Biochemist: What are we starting from?

The target, a SnoaL-like domain-containing protein from Sphingomonadaceae: MTDFADWLAICNVKADYCYLLDTKQWDAWAQLFTPDCIFDTTESGGTRVEGAAQMAGFVRESLAGAKTTHHVHQPQMTFDGPDAAVVIWAMQDRVIKDSFDLLGTGHYHERYVRTAKGWRIAFQRLTRLIVDMRPGAAAGDAPAQDDAGEPSLRG

The starting design, an 86-residue minibinder: MSEMSRKLAPFLPLLRGDNPKAAVDFLLQYIRYNIKSPEARRAISDLISQVSKRKLEAILRELRKRFDTPARRVAERLLEEQIRRK

Computed backbone of the complex, before any changes:
Amino acid sequence: MTDFADWLAICNVKADYCYLLDTKQWDAWAQLFTPDCIFDTTESGGTRVEGAAQMAGFVRESLAGAKTTHHVHQPQMTFDGPDAAVVIWAMQDRVIKDSFDLLGTGHYHERYVRTAKGWRIAFQRLTRLIVDMRPGAAAGDAPAQDDAGEPSLRG
Amino acid sequence: MSEMSRKLAPFLPLLRGDNPKAAVDFLLQYIRYNIKSPEARRAISDLISQVSKRKLEAILRELRKRFDTPARRVAERLLEEQIRRK
């Protein structure tokens, strides 16, 4: 049986994940993963990405110019011996760019491993249940009368 | 006519504007989270059918600069099909 300290440490890694992602601290964010971490984005229209550095590059590009918040909660954690755990996190994010405003919910499916530097994410897959996407400021500036050819009434 | 097509109508000014990078951002984000939805593909096709060939060509050039992903491949196919029809 693993103790509460391991549970808390894993939760702190995920809290750091959200904080560093939302504050765009990419080098520190990449350190939360094993260097050979696998990111399975195939259910979210992406690819299978191998390596924390490659994933950080992809995420940096995807979120360029965006304001984000990521929140995780209700971890469902199962330990596989003293040095590995599988965790499902309920999650919510908001991504705001000039082009769109997105609110999403779903689950992170992750595997954590104990390393010499502490617990690290070795696998991540995001599944989405709800994605609510609306025009951003640049897309939504058009007046409700974009088709303003409505004929005038004659007297 | 569909609910998905009506939800996308507010993005039409973005696609008709002079910001192909923002248009690509929208297309990739929408398609990514709807990658398995034929209804979403039809809604995007309906939307881009209302955009001039010249604007779609600019969007396609910008799209081809992005990371190769399934969402990019879907967006590319849909744009190419519409450009071909014009």
């Amino acid at each position: 049986m693993t103790d509460f300290a391991d549970w808390l440490a894993i939760c702190n890694v995920k809290a750091d994940y959200c904080y560093l992602l939302d504050t765009k601290q990419w080098d520190a964010w990449a350190q939360l993963f094993t260097p050979d971490c696998i990111f399975d984005t195939t259910e979210s229209g992406g690819t299978r990405v191998e390596g924390a550095a490659q994933m950080a590059g992809f995420v940096r590009e995807s979120l360029a110019g965006a304001k984000t918040t990521h929140h995780v909660h209700q971890p469902q954690m199962t330990f596989d011996g003293p040095d590995a755990a599988v965790v499902i996190w309920a999650m919510q994010d908001r991504v705001i760019k000039d082009s769109f405003d997105l609110l999403g919910t779903g689950h992170y499916h992750e595997r954590y491993v104990r390393t010499a530097k502490g617990w690290r994410i070795a696998f991540q897959r995001l599944t989405r249940l709800i994605v609510d996407m609306r025009p951003g400021a640049a897309a939504g500036d058009a007046p409700a009368q974009d088709d303003a050819g409505e004929p005038s009434l004659r007297g | 006519m569909s609910e998905m097509s009506r939800k996308l109508a507010p993005f039409l000014p973005l696609l008709r504007g002079d910001n192909p990078k923002a248009a690509v951002d929208f297309l990739l984000q929408y398609i990514r989270y709807n990658i398995k939805s034929p209804e979403a593909r039809r809604a995007i096709s309906d939307l881009i059918s209302q955009v001039s060939k010249r604007k779609l060509e600019a969007i396609l050039r910008e799209l081809r600069k992005r990371f190769d992903t399934p969402a990019r491949r879907v967006a590319e196919r849909l744009l190419e099909e519409q450009i071909r029809r014009k």

How does it sit?

Structural biologist: Binder helix 2 lays F26, Q29, Y30 and Y33 across the target's strands, around L102, V131 and M133. Helix 1 rests near target P135, while the start of helix 5 meets the target's G45 loop. All structures and outcomes here are predictions, and real binding may differ. Each design is compared with the template, the best one so far.

Biochemist: What does Y33F do? Binder Y33 touches target S44, L102, R128 and V131, and hydrogen-bonds to R128.

Structural biologist: The calculation has no clear preference. The pose shifts, and phenylalanine loses S44 and the hydrogen bond but keeps the rest, suggesting that the ring matters more than the hydroxyl.

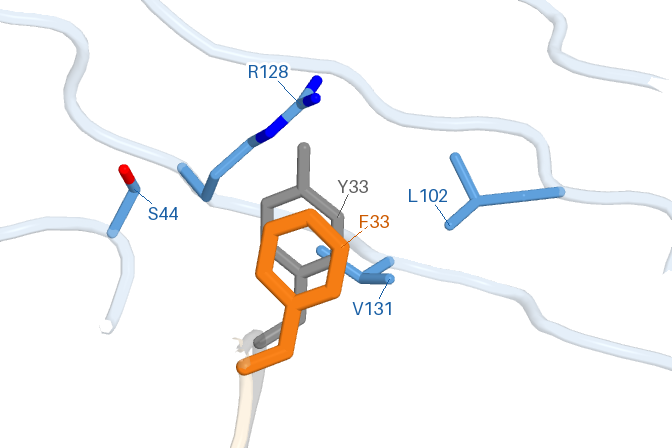
Y33F, with the old side chain gray, the new one orange, and target S44, L102, R128 and V131 blue. Each close-up shows one of several predicted models, with close polar atoms joined by dashes; some don't hold up in repeat predictions, and the text doesn't count them.

Biochemist: And R32K? The arginine lies against target S44 and G45, hydrogen-bonding to both backbones.

Structural biologist: Expected binding is about the same. Lysine loses the S44 bond but keeps the packing and the backbone bond to G45, which apparently suffice.

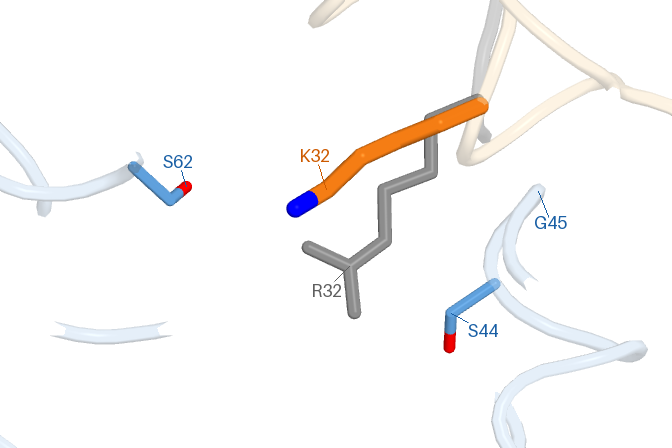
R32K beside target S44, G45 and S62.

Biochemist: What about R32I, against that same loop?

Structural biologist: It comes out level with the template. In a shifted pose, isoleucine touches target S44 and keeps the G45 backbone bond, so the charge seems dispensable.

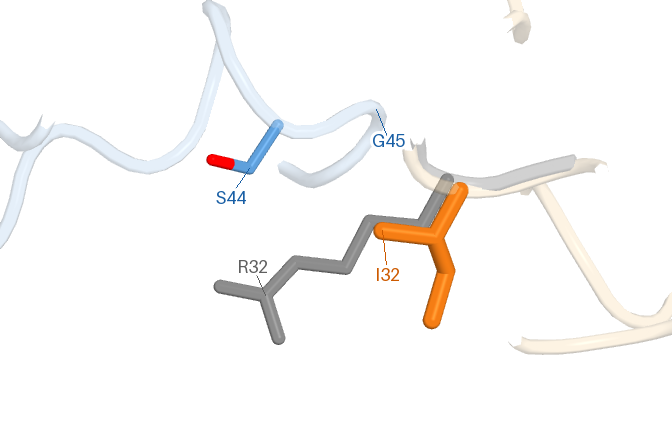
R32I with target S44 and G45.

Biochemist: F67R replaces a loop residue resting on target F58 and E61. How does it fare?

Structural biologist: The calculation strongly favors it, and it becomes the template. Arginine keeps only F58, while the pose shifts to bring binder R16 against target Q145 and D146, and binder S52 to D146. The local contacts don't explain so large a gain.

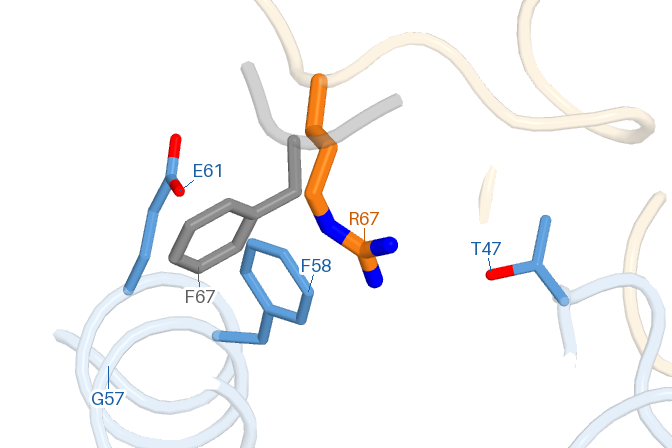
F67R near target T47, G57, F58 and E61.

Biochemist: Binder K55 now touches target D146. What happens with K55L?

Structural biologist: Predicted binding hardly changes, so K55 stays. Leucine finds no lasting partner, and binder R16 and S52 lose their new contacts too, implying that target Q145 and D146 contribute little.

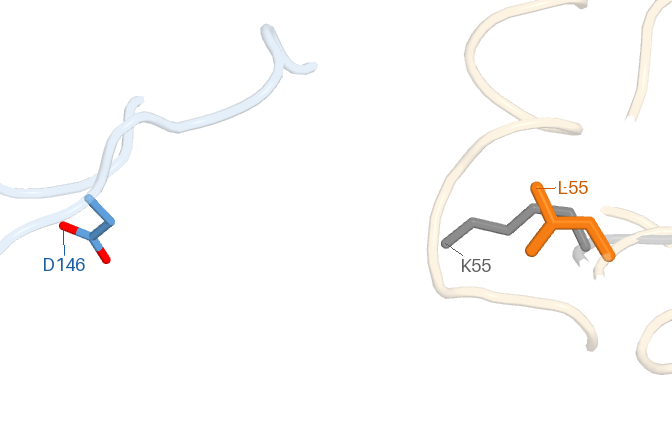
K55L and target D146.

Biochemist: What about M4E with L14R, in helix 1? M4 has no regular partner, and L14 touches target S99 and A139.

Structural biologist: This design is expected to be a stronger binder, and both mutations carry forward. E4 stays free and R14 keeps only S99. The pose shifts, adding hydrogen bonds from binder A22 to target S99 and binder R32 to target S44. Those may help, but neither mutation can be credited alone.

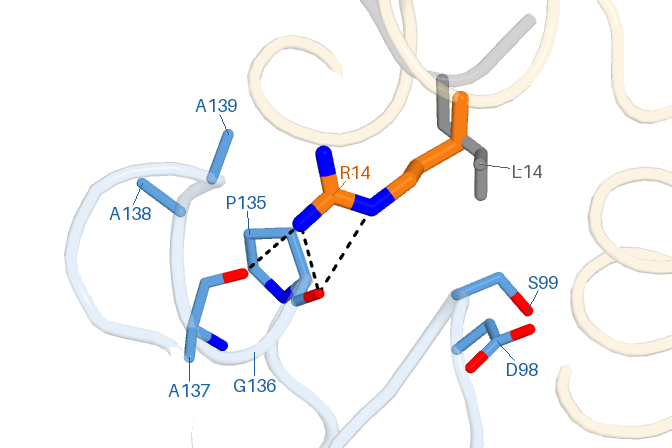
L14R beside target D98, S99 and P135 through A139.

Biochemist: And I35W, where the binder's isoleucine touches target G45?

Structural biologist: It is neither favored nor disfavored. Tryptophan covers target E43, S44 and G45, but binder R32 loses two hydrogen bonds, perhaps cancelling the benefit.

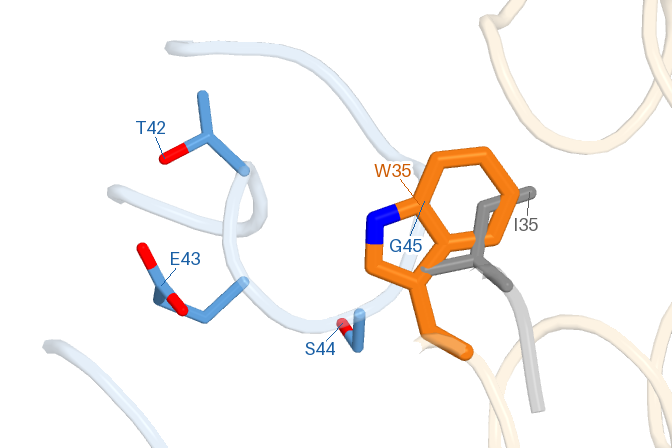
I35W with target T42 through G45.

Biochemist: Binder D25 forms a salt bridge with target K97, while F26 contacts target M133 and S99. What do D25F and F26Q do together?

Structural biologist: They are heavily disfavored, and the binder cannot be placed reliably. Removing both a charge pair and a ring against methionine is a plausible cause, though their shares are unknown.

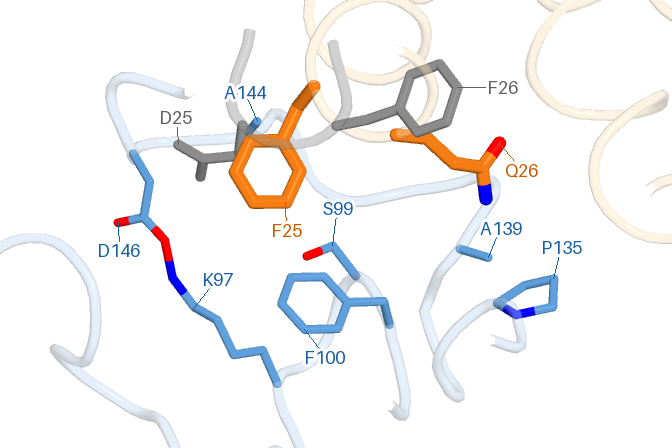
D25F and F26Q, with target residues including K97, S99 and F100.

Biochemist: How about A22Y? The alanine's backbone hydrogen-bonds to target S99.

Structural biologist: A weaker binder is expected. Tyrosine lies against target D98 and S99 without that bond, and binder D25 loses its packing against target K97. The bulk probably displaces helix 2.

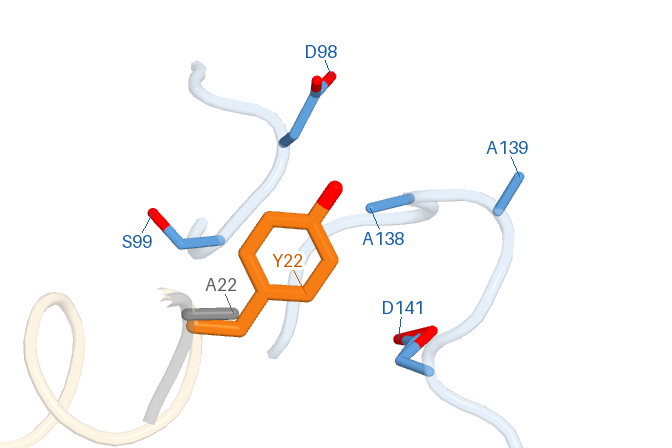
A22Y near target D98 and S99, with the old binder laid onto the new pose.

Biochemist: Suppose D25F comes with I35S, changing the residues that meet target K97 and G45?

Structural biologist: The calculation strongly disfavors the pair and gives no dependable pose. Both designs containing D25F behave this way, which points toward the salt bridge, although that mutation never appears alone.

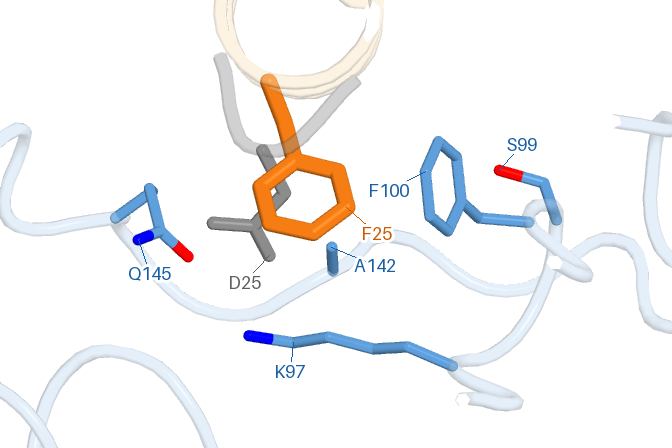
D25F with target residues including K97, S99 and F100.

Biochemist: Binder R32 now hydrogen-bonds to target S44 and, backbone to backbone, to G45. What does R32A do?

Structural biologist: It is disfavored. Alanine keeps the G45 bond but loses S44, and the pose shifts. A methyl group is probably too short to support that loop.

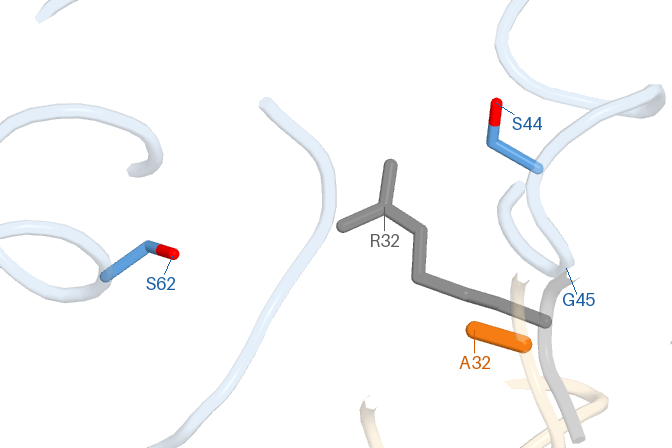
R32A near target S44, G45 and S62.

Biochemist: And N19Y with P70H? Binder N19 grazes target D98, while P70 sits on target G45 and G46.

Structural biologist: That design is expected to be a much weaker binder. In a shifted pose, tyrosine reaches target D141, and histidine makes a backbone bond to G45 but leaves G46. Compact proline may fit the glycines better, though either mutation could be responsible.

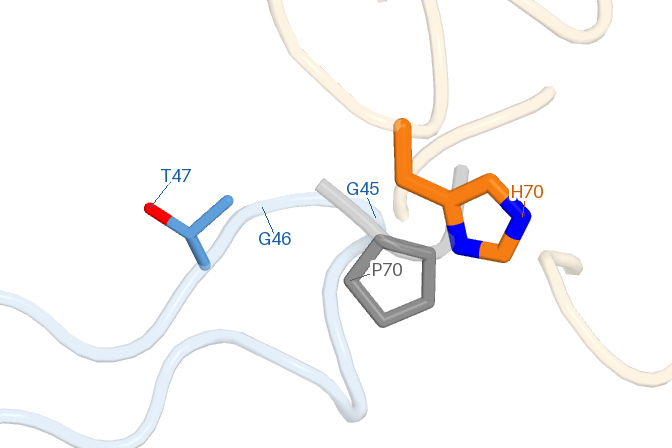
P70H beside target G45, G46 and T47.

Biochemist: What about R32T, again replacing the arginine bonded to target S44 and G45?

Structural biologist: The calculation disfavors it. Threonine touches S44, but both it and binder A71 lack the backbone bonds to G45. Since lysine and isoleucine are tolerated, albeit on an earlier template, this position may need more hydrocarbon than threonine or alanine offers.

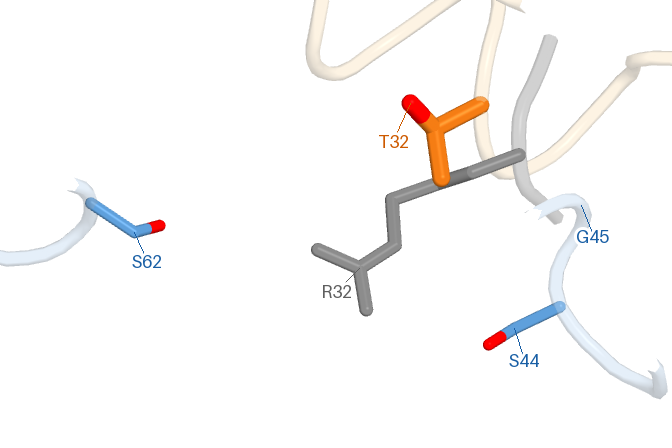
R32T with target S44, G45 and S62.

Biochemist: How do Y33S and K36D fare? Binder Y33 spans target S44, L102, R128 and V131, and K36 only brushes target E43.

Structural biologist: Much weaker binding is predicted. Serine retains just V131, aspartate has no steady partner, and the pose shifts. Losing the ring is a likely cause, but an acid near E43 could also contribute.

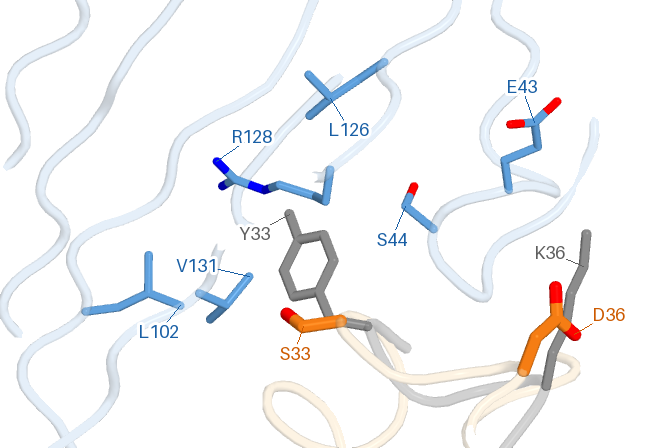
Y33S and K36D with target E43, S44, L102, L126, R128 and V131.

Biochemist: And P10L, where the binder's proline rests on target P135?

Structural biologist: It is disfavored. Leucine still touches P135, so the contacts offer no explanation.

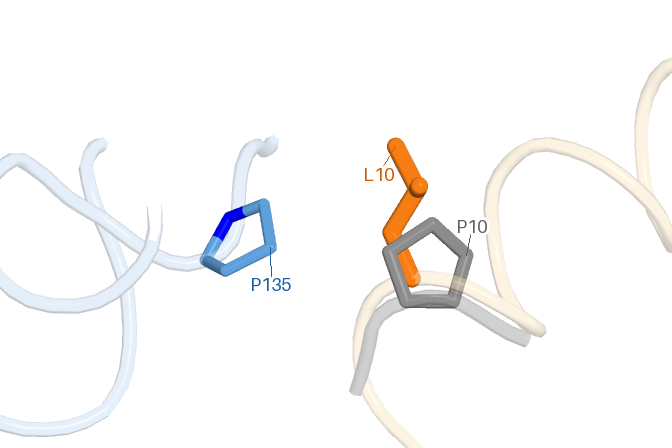
P10L beside target P135.

Biochemist: Binder R14 touches target S99. What does R14Y do?

Structural biologist: The calculation favors it, making this the template. Tyrosine keeps S99 and lies along target G136, A138 and A139, hydrogen-bonding to their backbone. These small residues probably leave the main chain accessible to a ring with a polar tip.

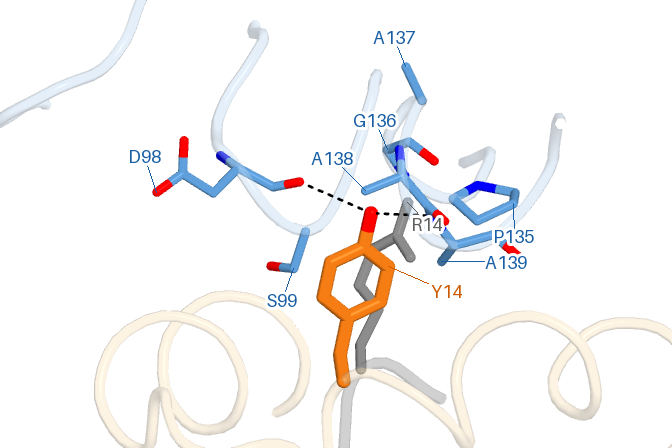
R14Y with target D98, S99 and P135 through A139.

Biochemist: What about R67F, restoring phenylalanine where arginine touches target F58?

Structural biologist: Expected binding is about equal, so R67 stays. Phenylalanine contacts target G57, F58 and E61, while binder P70 and A71 lose contacts with target G45, possibly an even trade. Arginine's earlier advantage seems to depend on the surrounding design.

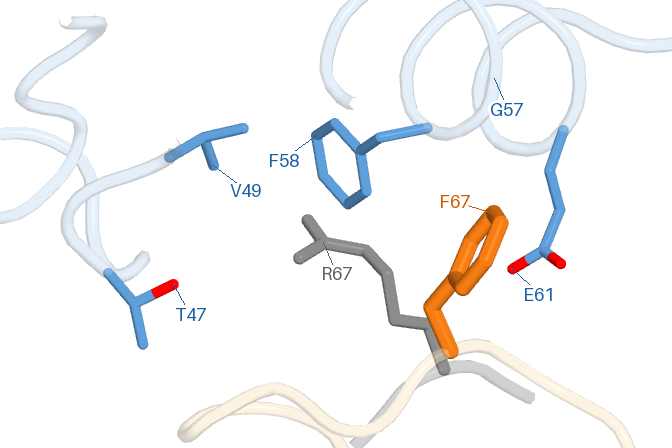
R67F near target T47, V49, G57, F58 and E61.

Biochemist: And A22M, at the alanine whose backbone bonds to target S99?

Structural biologist: A far weaker binder is expected. Methionine touches target D98 and S99, but the bond disappears, the pose shifts, and binder Y14 loses its bond to target A139. As with tyrosine, there seems to be too little room.

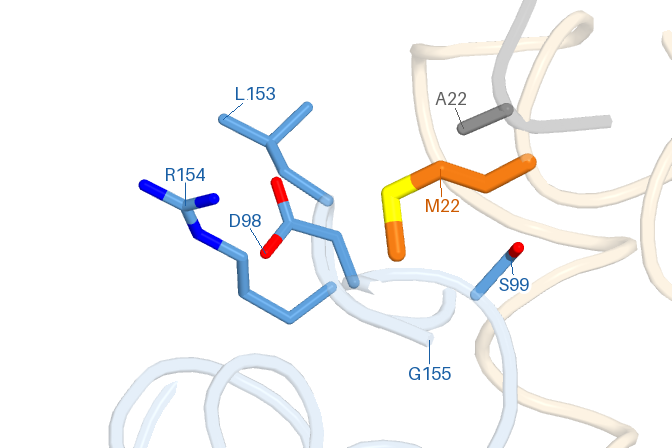
A22M with target residues including D98 and S99.

Biochemist: Which design is best overall?

Structural biologist: The one carrying M4E, L14Y and F67R relative to the start. It is expected to be a much stronger binder than the starting design, and its interface is predicted with confidence.

Its sequence: MSEESRKLAPFLPYLRGDNPKAAVDFLLQYIRYNIKSPEARRAISDLISQVSKRKLEAILRELRKRRDTPARRVAERLLEEQIRRK

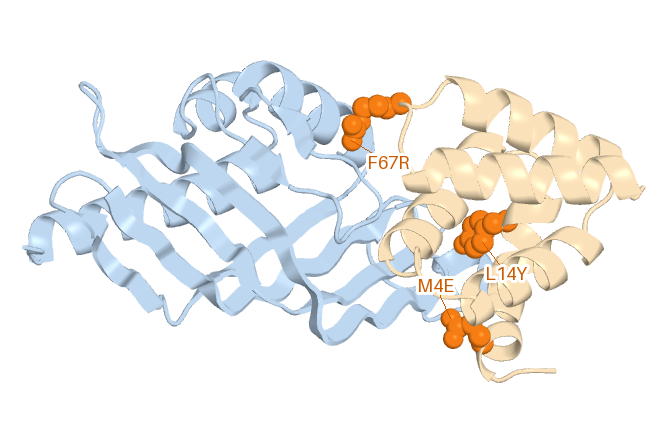
The final complex, with the target pale blue, the binder pale orange, and side chains differing from the start as orange spheres.

Biochemist: So what does this target want from a binder?

Structural biologist: The predictions favor a largely aromatic face over the target's strands, with binder F11, F26, Q29 and Y30 around target M133, and a ring at binder position 33 against target L102, R128 and V131. At one edge, they favor binder P10 on target P135 and Y14 along the backbone just beyond it. Binder A22 is best kept small, and D25 probably acidic for target K97.

At the target's G45 loop, binder position 32 accepts arginine, lysine or isoleucine, with P70 and A71 sitting close by. Arginine suits binder position 67, though phenylalanine matches it in the final setting.

The predictions argue against bulk at binder position 22, alanine or threonine at 32, and leucine at 10. Paired mutations also caution against giving up D25, F26, P70 or the ring at 33. Extra contacts alone do not reliably help, especially when they displace existing hydrogen bonds.